Scientist: The target is a response regulator transcription factor from a Chthoniobacterales bacterium, possibly just one domain of it: MRVLIADDERAFATTFADLLRSCGHEVVDVVFSGLDAIRSYHRHRPDVVLMDFNMARLNGLTACRNILSSDPAGRIIFLTGVSNAADLDPLLSGAIASLRKPIKVQELEDVLRNLQGGPAAPAQADGK

The starting design is an 80-residue minibinder: MSKEEKIEELEEDRRELKELLKDQARRMKIRRRKLNNSNLSPEQKERIEKLIKEGMPDFNDLMKEVEKIDKEIKELKERQ

This is the structural model for those sequences.
């Protein structure tokens, strides 16, 4: 998948990008603020955005809503340090999922596989 | 990076945040016009009303970021 990473923890974002690339994903950009996430989304039109909540120069929630206001088909997964899942309600943010840091690559891969067709999606995947 | 270069980056960020505010305001105006001037299904009306309601906190967050940038610029200018 073509992935945009928006997280202001630069060492984490860079290392995670390398990890995703080794798993066969294309990381189209790594940005460190909500404002840059919006800029980069419109430039690259990724398949999915991995968005941190707590970023300088606009938080991830507002960035997510801005992106979805202009592109309702946008797919955003929040990365959060919050331990309480109730604060991560996708219906409130419009995001499709939330993952708690530290992120396990397998957990992310499971979410991404579900986006591409789901584990039991027989006919939509084009019965080639 | 020099102090002037950092101030210039902050001013650019402020300018882009203000453009996002203008775009959000334009979208809200279009949405409100749709509610008033169109025959909408109940589901379409509810979705548009939700988008308007959710957009109000985003205006506040964008304005807060502009205010933070204004403070950062002021502090840099005072740090002689």
């Amino acid at each position: 998948m073509r992935v945009l990473i928006a997280d202001d923890e630069r060492a984490f974002a860079t290392t995670f990008a390398d990890l995703l690339r080794s798993c066969g994903h294309e990381v189209v950009d790594v940005v460190f603020s909500g404002l840059d996430a919006i800029r980069s989304y419109h430039r690259h039109r990724p398949d999915v955005v991995l968005m941190d909540f707590n970023m300088a120069r606009l938080n991830g929630l507002t960035a997510c809503r801005n992106i979805l206001s202009s592109d309702p088909a946008g797919r955003i997964i929040f990365l959060t340090g919050v331990s309480n899942a109730a604060d991560l309600d996708p219906l409130l943010s419009g995001a499709i999922a939330s993952l708690r840091k530290p992120i396990k690559v397998q957990e992310l891969e499971d979410v991404l596989r579900n986006l591409q067709g789901g584990p039991a999606a027989p006919a939509q995947a084009d019965g080639k | 990076m020099s102090k002037e270069e950092k101030i210039e980056e902050l001013e650019e960020d402020r300018r882009e945040l203000k453009e996002l505010l203008k775009d959000q305001a334009r979208r809200m105006k279009i949405r409100r016009r749709k509610l008033n001037n169109s025959n909408l299904s109940p589901e379409q009306k509810e979705r548009i009303e939700k988008l308007i309601k959710e957009g109000m906190p985003d205006f506040n967050d964008l304005m807060k970021e502009v205010e933070k940038i204004d403070k950062e610029i002021k502090e840099l200018k005072e740090r002689q």

Where is the site?

Colleague: It spans the target's helical residues L35, I38, R39, T62, R65, N66, S69, S70, L91, L92 and D126, and loop residues R57, L58 and N59. Every structure and binding outcome here is computed from modelled complexes, not measured. The starting binder has no reliable placement on the target.

Scientist: Does I69G, in the binder's second helix, outperform the starting design?

Colleague: No, it is predicted to underperform. Neither version docks convincingly, so contacts can't say why, though glycine tends to destabilize helices.

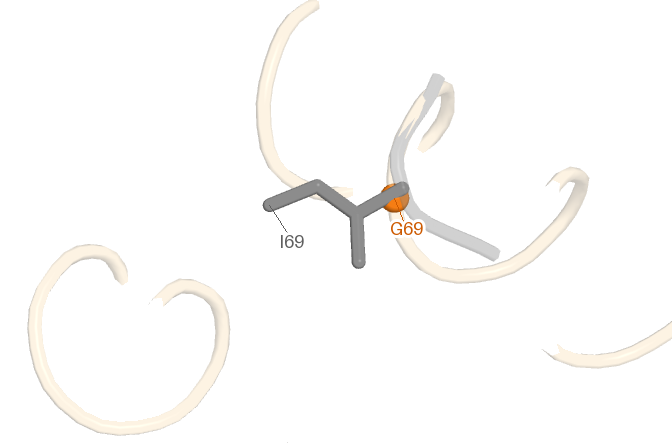
I69G, with no target residue near enough to draw; close-ups show old side chains in gray, new ones in orange and target residues in blue. In every panel, a dashed line is a polar contact in that particular model; some don't hold up in repeat predictions, and the text doesn't count them.

Scientist: Does E16Q, in the first helix, enhance affinity?

Colleague: No, predicted affinity is comparable. Removing the charge leaves the placement uncertain.

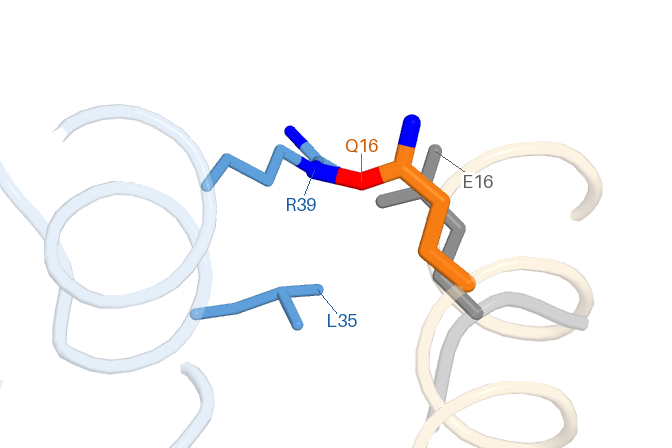
E16Q with target L35 and R39.

Scientist: After L20E/R27Q, both in the first helix, how well does it bind?

Colleague: Probably less well. A hydrophobic side chain and a positive charge go together, and without a dependable pose neither can be blamed.

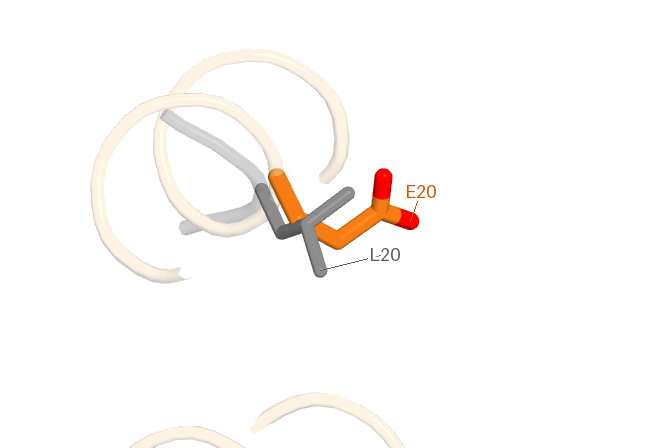
L20E, with no target residue in range.

Scientist: Does E72Q, in the second helix, beat the starting design?

Colleague: No, it falls behind in the predictions. An acid becomes a neutral amide, but there are no trustworthy contacts to interpret.

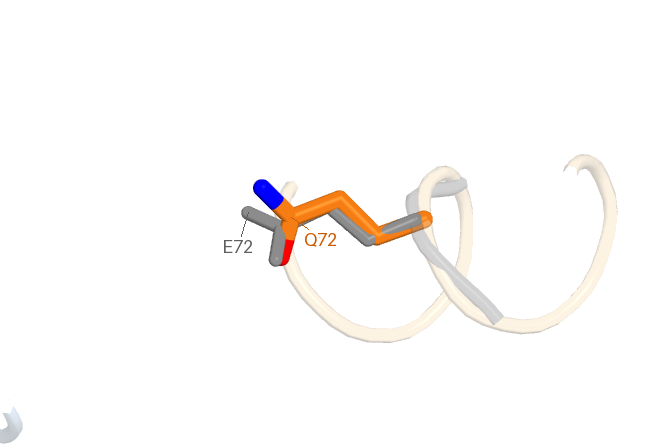
E72Q, with no target residue in range.

Scientist: Does E65R, on the same helix, raise affinity?

Colleague: No, expected affinity is diminished. Reversing the charge might be unfavorable against an arginine-rich site, but the pose is still unresolved.

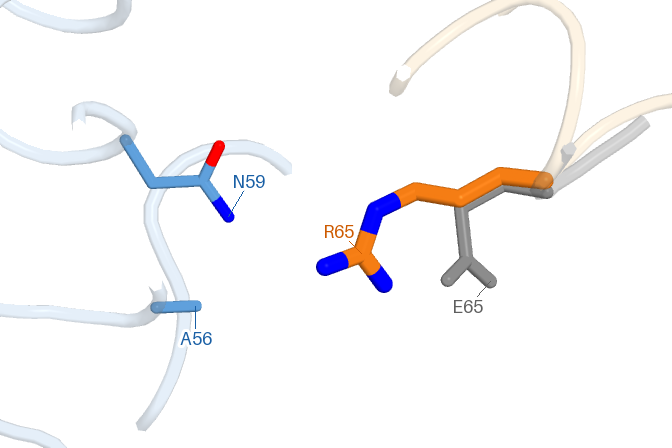
E65R with target A56 and N59.

Scientist: How well does it bind after E16W/D61Q/E72D?

Colleague: Probably about as well as before, although a pose now emerges. Binder W16 lies against target L35, R39 and H42. Binder Q61 rests on target L58 and T62, hydrogen bonding to T62 and the N59 backbone, while D72 finds no lasting partner. The starting design remains the best so far.

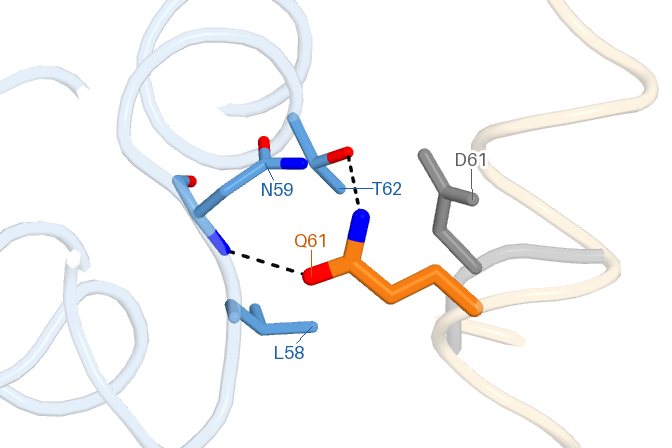
D61Q with target L58, N59 and T62.

Scientist: Does E16D outperform it?

Colleague: Yes, it is predicted to. The binder now has a defined pose, with D16 lying against target R39 and forming a salt bridge to it. Glutamate is acidic too, so the shorter side chain presumably positions the charge better. E16D is carried forward.

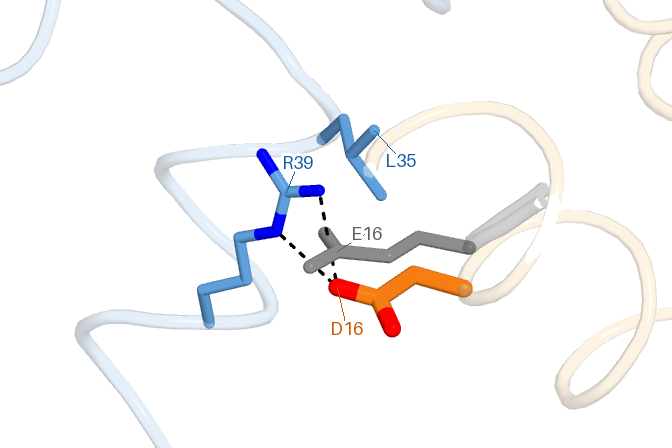
E16D with target L35 and R39.

Scientist: Does adding L20F, in the first helix, enhance affinity?

Colleague: No, predicted affinity drops sharply. Binder L20 sits against target I38, and with phenylalanine the pose becomes unreliable. The ring may be too bulky there.

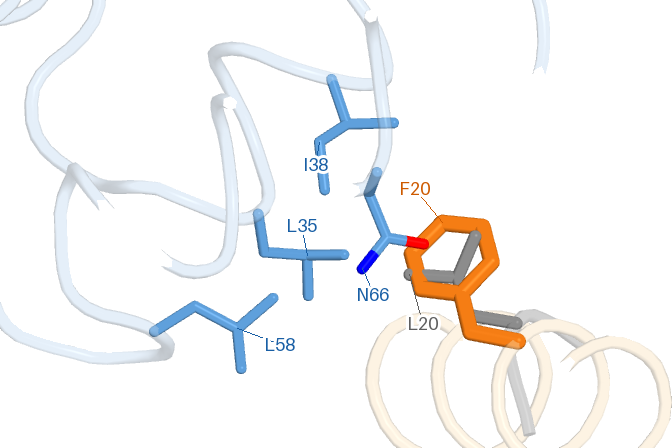
L20F with target L35, I38, L58 and N66.

Scientist: After I69V, how well does it bind?

Colleague: Probably better. Both side chains lean on target R57, so the contacts don't explain the gain. Valine may fit more neatly while keeping a nonpolar surface that glycine lacks. I69V joins E16D in the best design so far.

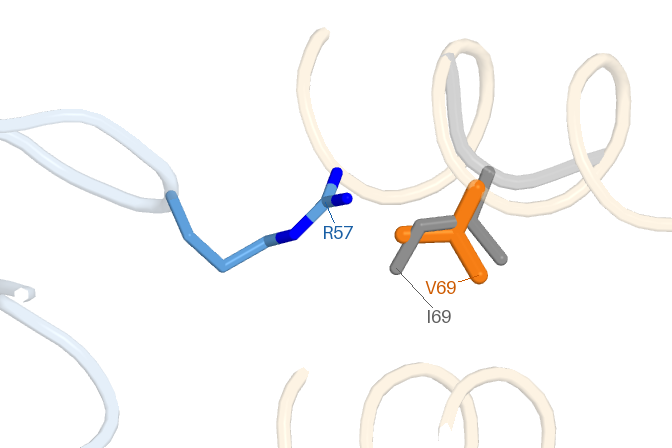
I69V with target R57.

Scientist: Does Q44R, in the second helix, outperform that design?

Colleague: No, they are predicted to perform alike. Neither side chain keeps hold of the target, and the substitution isn't retained.

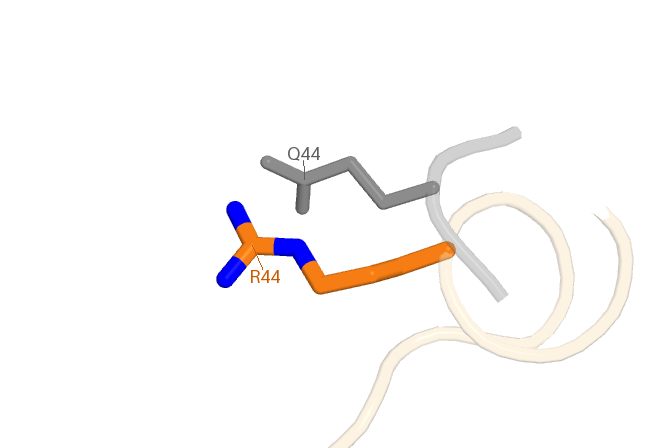
Q44R, with no target residue in range.

Scientist: Does K50R/E54K/E72Y, all in the second helix, improve affinity?

Colleague: No, computed affinity is diminished. Binder position 50 stays unengaged. E54's backbone hydrogen bond to target R65 gives way to one from K54 to the target L91 backbone. Y72 loses the salt bridge that E72 makes with target R57, and binder R27 loses its hydrogen bond to target S69. Removing acids near arginines is a plausible cost, but no substitution is isolated.

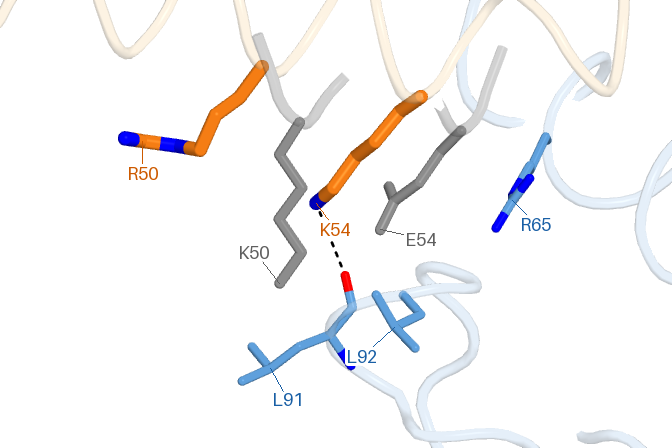
E54K and K50R with target R65, L91 and L92.

Scientist: With V69 now in place, how well does an L20F variant bind?

Colleague: Probably less well than the best design so far. This time the pose holds, and F20 reaches target L35 and N66 as well as leucine's partner, I38. Wider contact need not mean a better fit, and leucine stays.

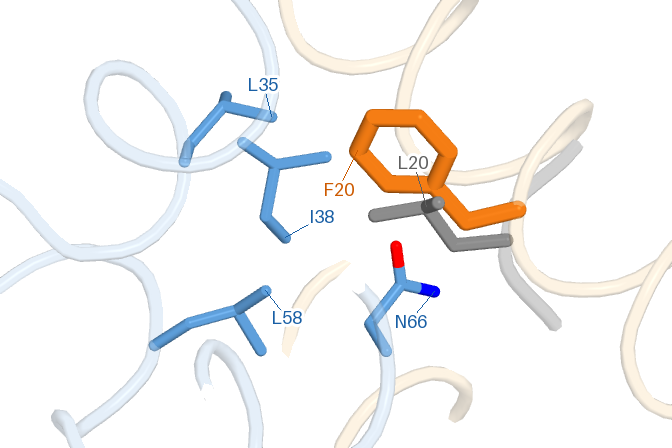
L20F with target L35, I38, L58 and N66.

Scientist: Does K50R/L62Y, both in the second helix, outperform the best design so far?

Colleague: Yes, in the predictions it does. Binder Y62 keeps leucine's contact with target L58, extends to T62 and hydrogen bonds to N66. Binder L17 and D61 also settle against target L58, and D61 bonds to the target N59 backbone, though R27 loses its bond to target S69. Tyrosine's ring and hydroxyl suit this partly polar patch, and R50 has no persistent contact, but their effects aren't separated. Both are kept.

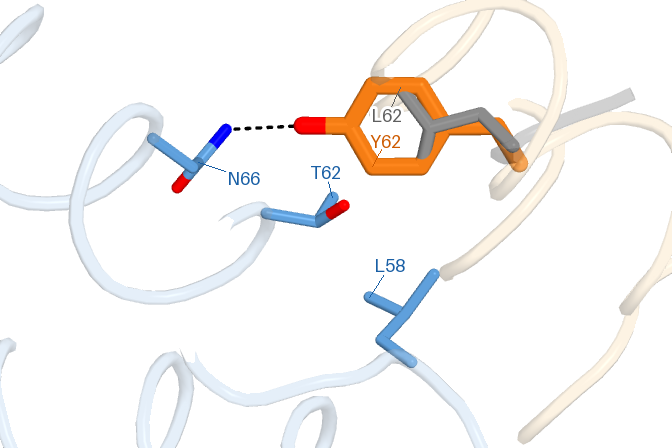
L62Y with target L58, T62 and N66.

Scientist: Does L17F/E54V/M56I, spanning both helices, enhance affinity?

Colleague: Yes, predicted affinity is enhanced. Binder F17 keeps leucine's contacts with target L35 and L58 and adds R57. V54 nestles against target R65 and L92, which glutamate only grazes, while I56, like methionine, stays out of the interface.

Elsewhere, binder R50 meets target L91, and binder R27 and E65 hydrogen bond to the backbones of target S69 and L58, respectively. Binder D16, D58 and D61 lose packing against target R39, R65 and L58, in that order. Better nonpolar coverage may explain the gain, but the credit belongs to the set, which is carried forward.

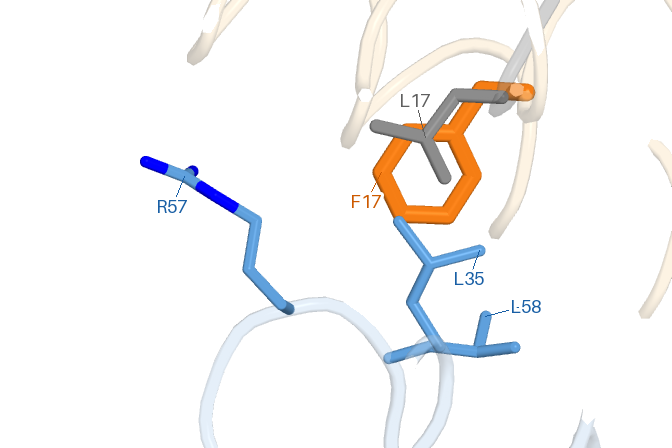
L17F with target L35, R57 and L58.

Scientist: After D61N, in the second helix, how well does it bind?

Colleague: Probably about as well as before. Binder D61 hydrogen bonds to target N59 and T62, and asparagine keeps only the T62 bond. The charge seems dispensable, though D61 stays.

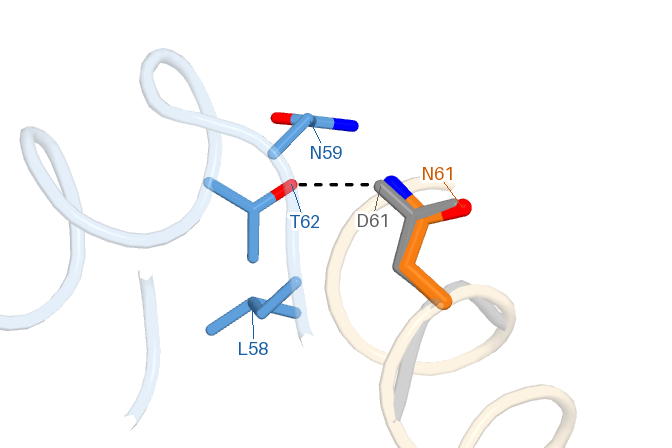
D61N with target L58, N59 and T62.

Scientist: Does E12D, in the first helix, outperform the best design so far?

Colleague: No, their predicted binding is alike. Binder E12 just brushes target R39, while D12 forms a backbone hydrogen bond with it, to no evident benefit. E12 remains.

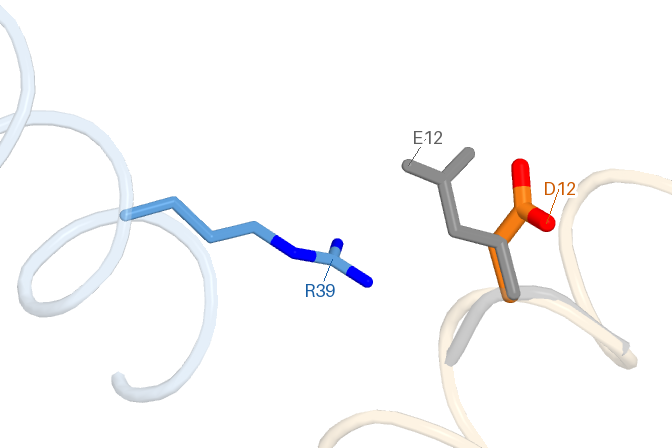
E12D with target R39.

Scientist: Does N36K/K53A, one in each helix, raise affinity?

Colleague: No, expected affinity is comparable. Neither position engages the target consistently, before or after, and the pair isn't adopted.

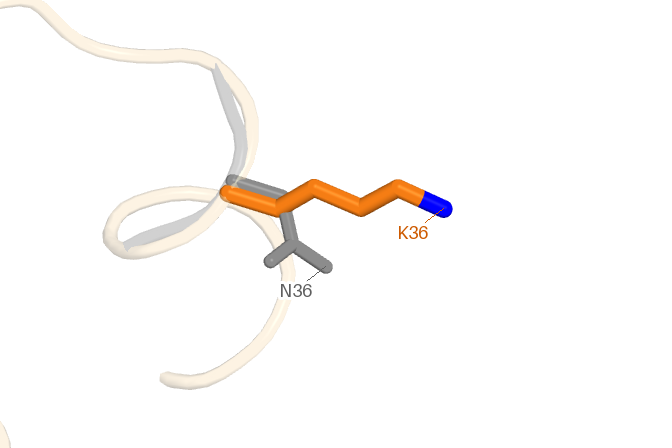
N36K, with no target residue in range.

Scientist: How well does it bind after L21I, in the first helix?

Colleague: Probably about as well as before. Neither isomer has a stable target contact. Binder R27 loses its bond to the target S69 backbone at no clear cost, and L21 stays.

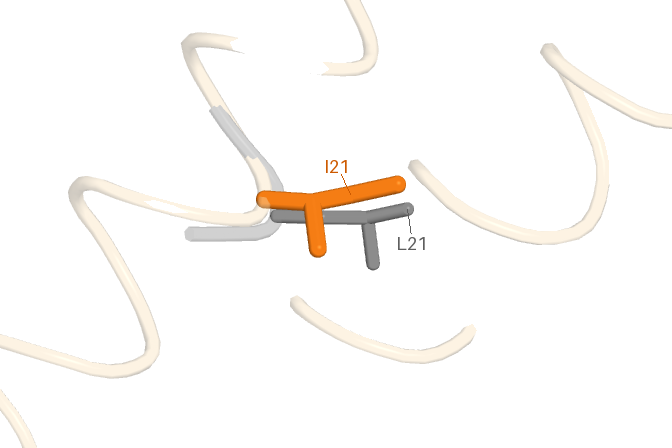
L21I, with no target residue in range.

Scientist: Does D16Y outperform the best design so far?

Colleague: No, it is predicted to underperform. Tyrosine spreads over target L35, I38 and R39 but gives up the R39 salt bridge. Binder R50 and V54 also lose contact with target L91 and L92. The ring may shift the binder, and its packing apparently can't replace a well-placed charge.

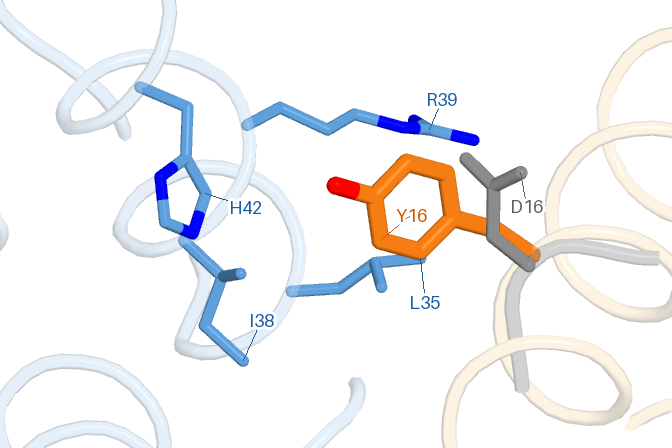
D16Y with target L35, I38, R39 and H42.

Scientist: Which design is best overall?

Colleague: The one carrying E16D/L17F/K50R/E54V/M56I/L62Y/I69V. It is predicted to bind far better than the start, with a confidently modelled interface. Its sequence is: MSKEEKIEELEEDRRDFKELLKDQARRMKIRRRKLNNSNLSPEQKERIERLIKVGIPDFNDYMKEVEKVDKEIKELKERQ

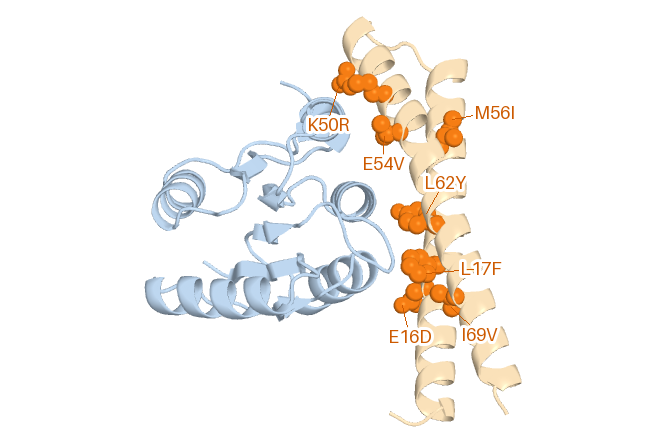
The final complex, with the target pale blue, the binder pale orange and side chains that differ from the start as orange spheres.

Scientist: So what does this target want from a binder?

Colleague: The predictions favor acids facing its arginines: binder D13 pairs with target R39 and R57, D16 with R39, D58 with R65, and E72 with R57. Position 16 has the most direct support, and does best with short aspartate.

They also favor fitted hydrophobic side chains: binder F17 over target L35, R57 and L58, V54 against R65 and L92, and V69 against R57. Binder Y62 combines packing on target L58 with a hydrogen bond to N66. Position 61 takes aspartate or asparagine to bond with target T62. Binder E65 holds the target L58 backbone, while R27 and R50 reach target S69 and L91.

They disfavor phenylalanine at binder position 20, tyrosine at 16 and, on weaker evidence from uncertain poses, glycine at 69, arginine at 65 and glutamine at 72. Changes confined to positions away from the interface make little predicted difference, and extra contacts alone are no guarantee of a gain.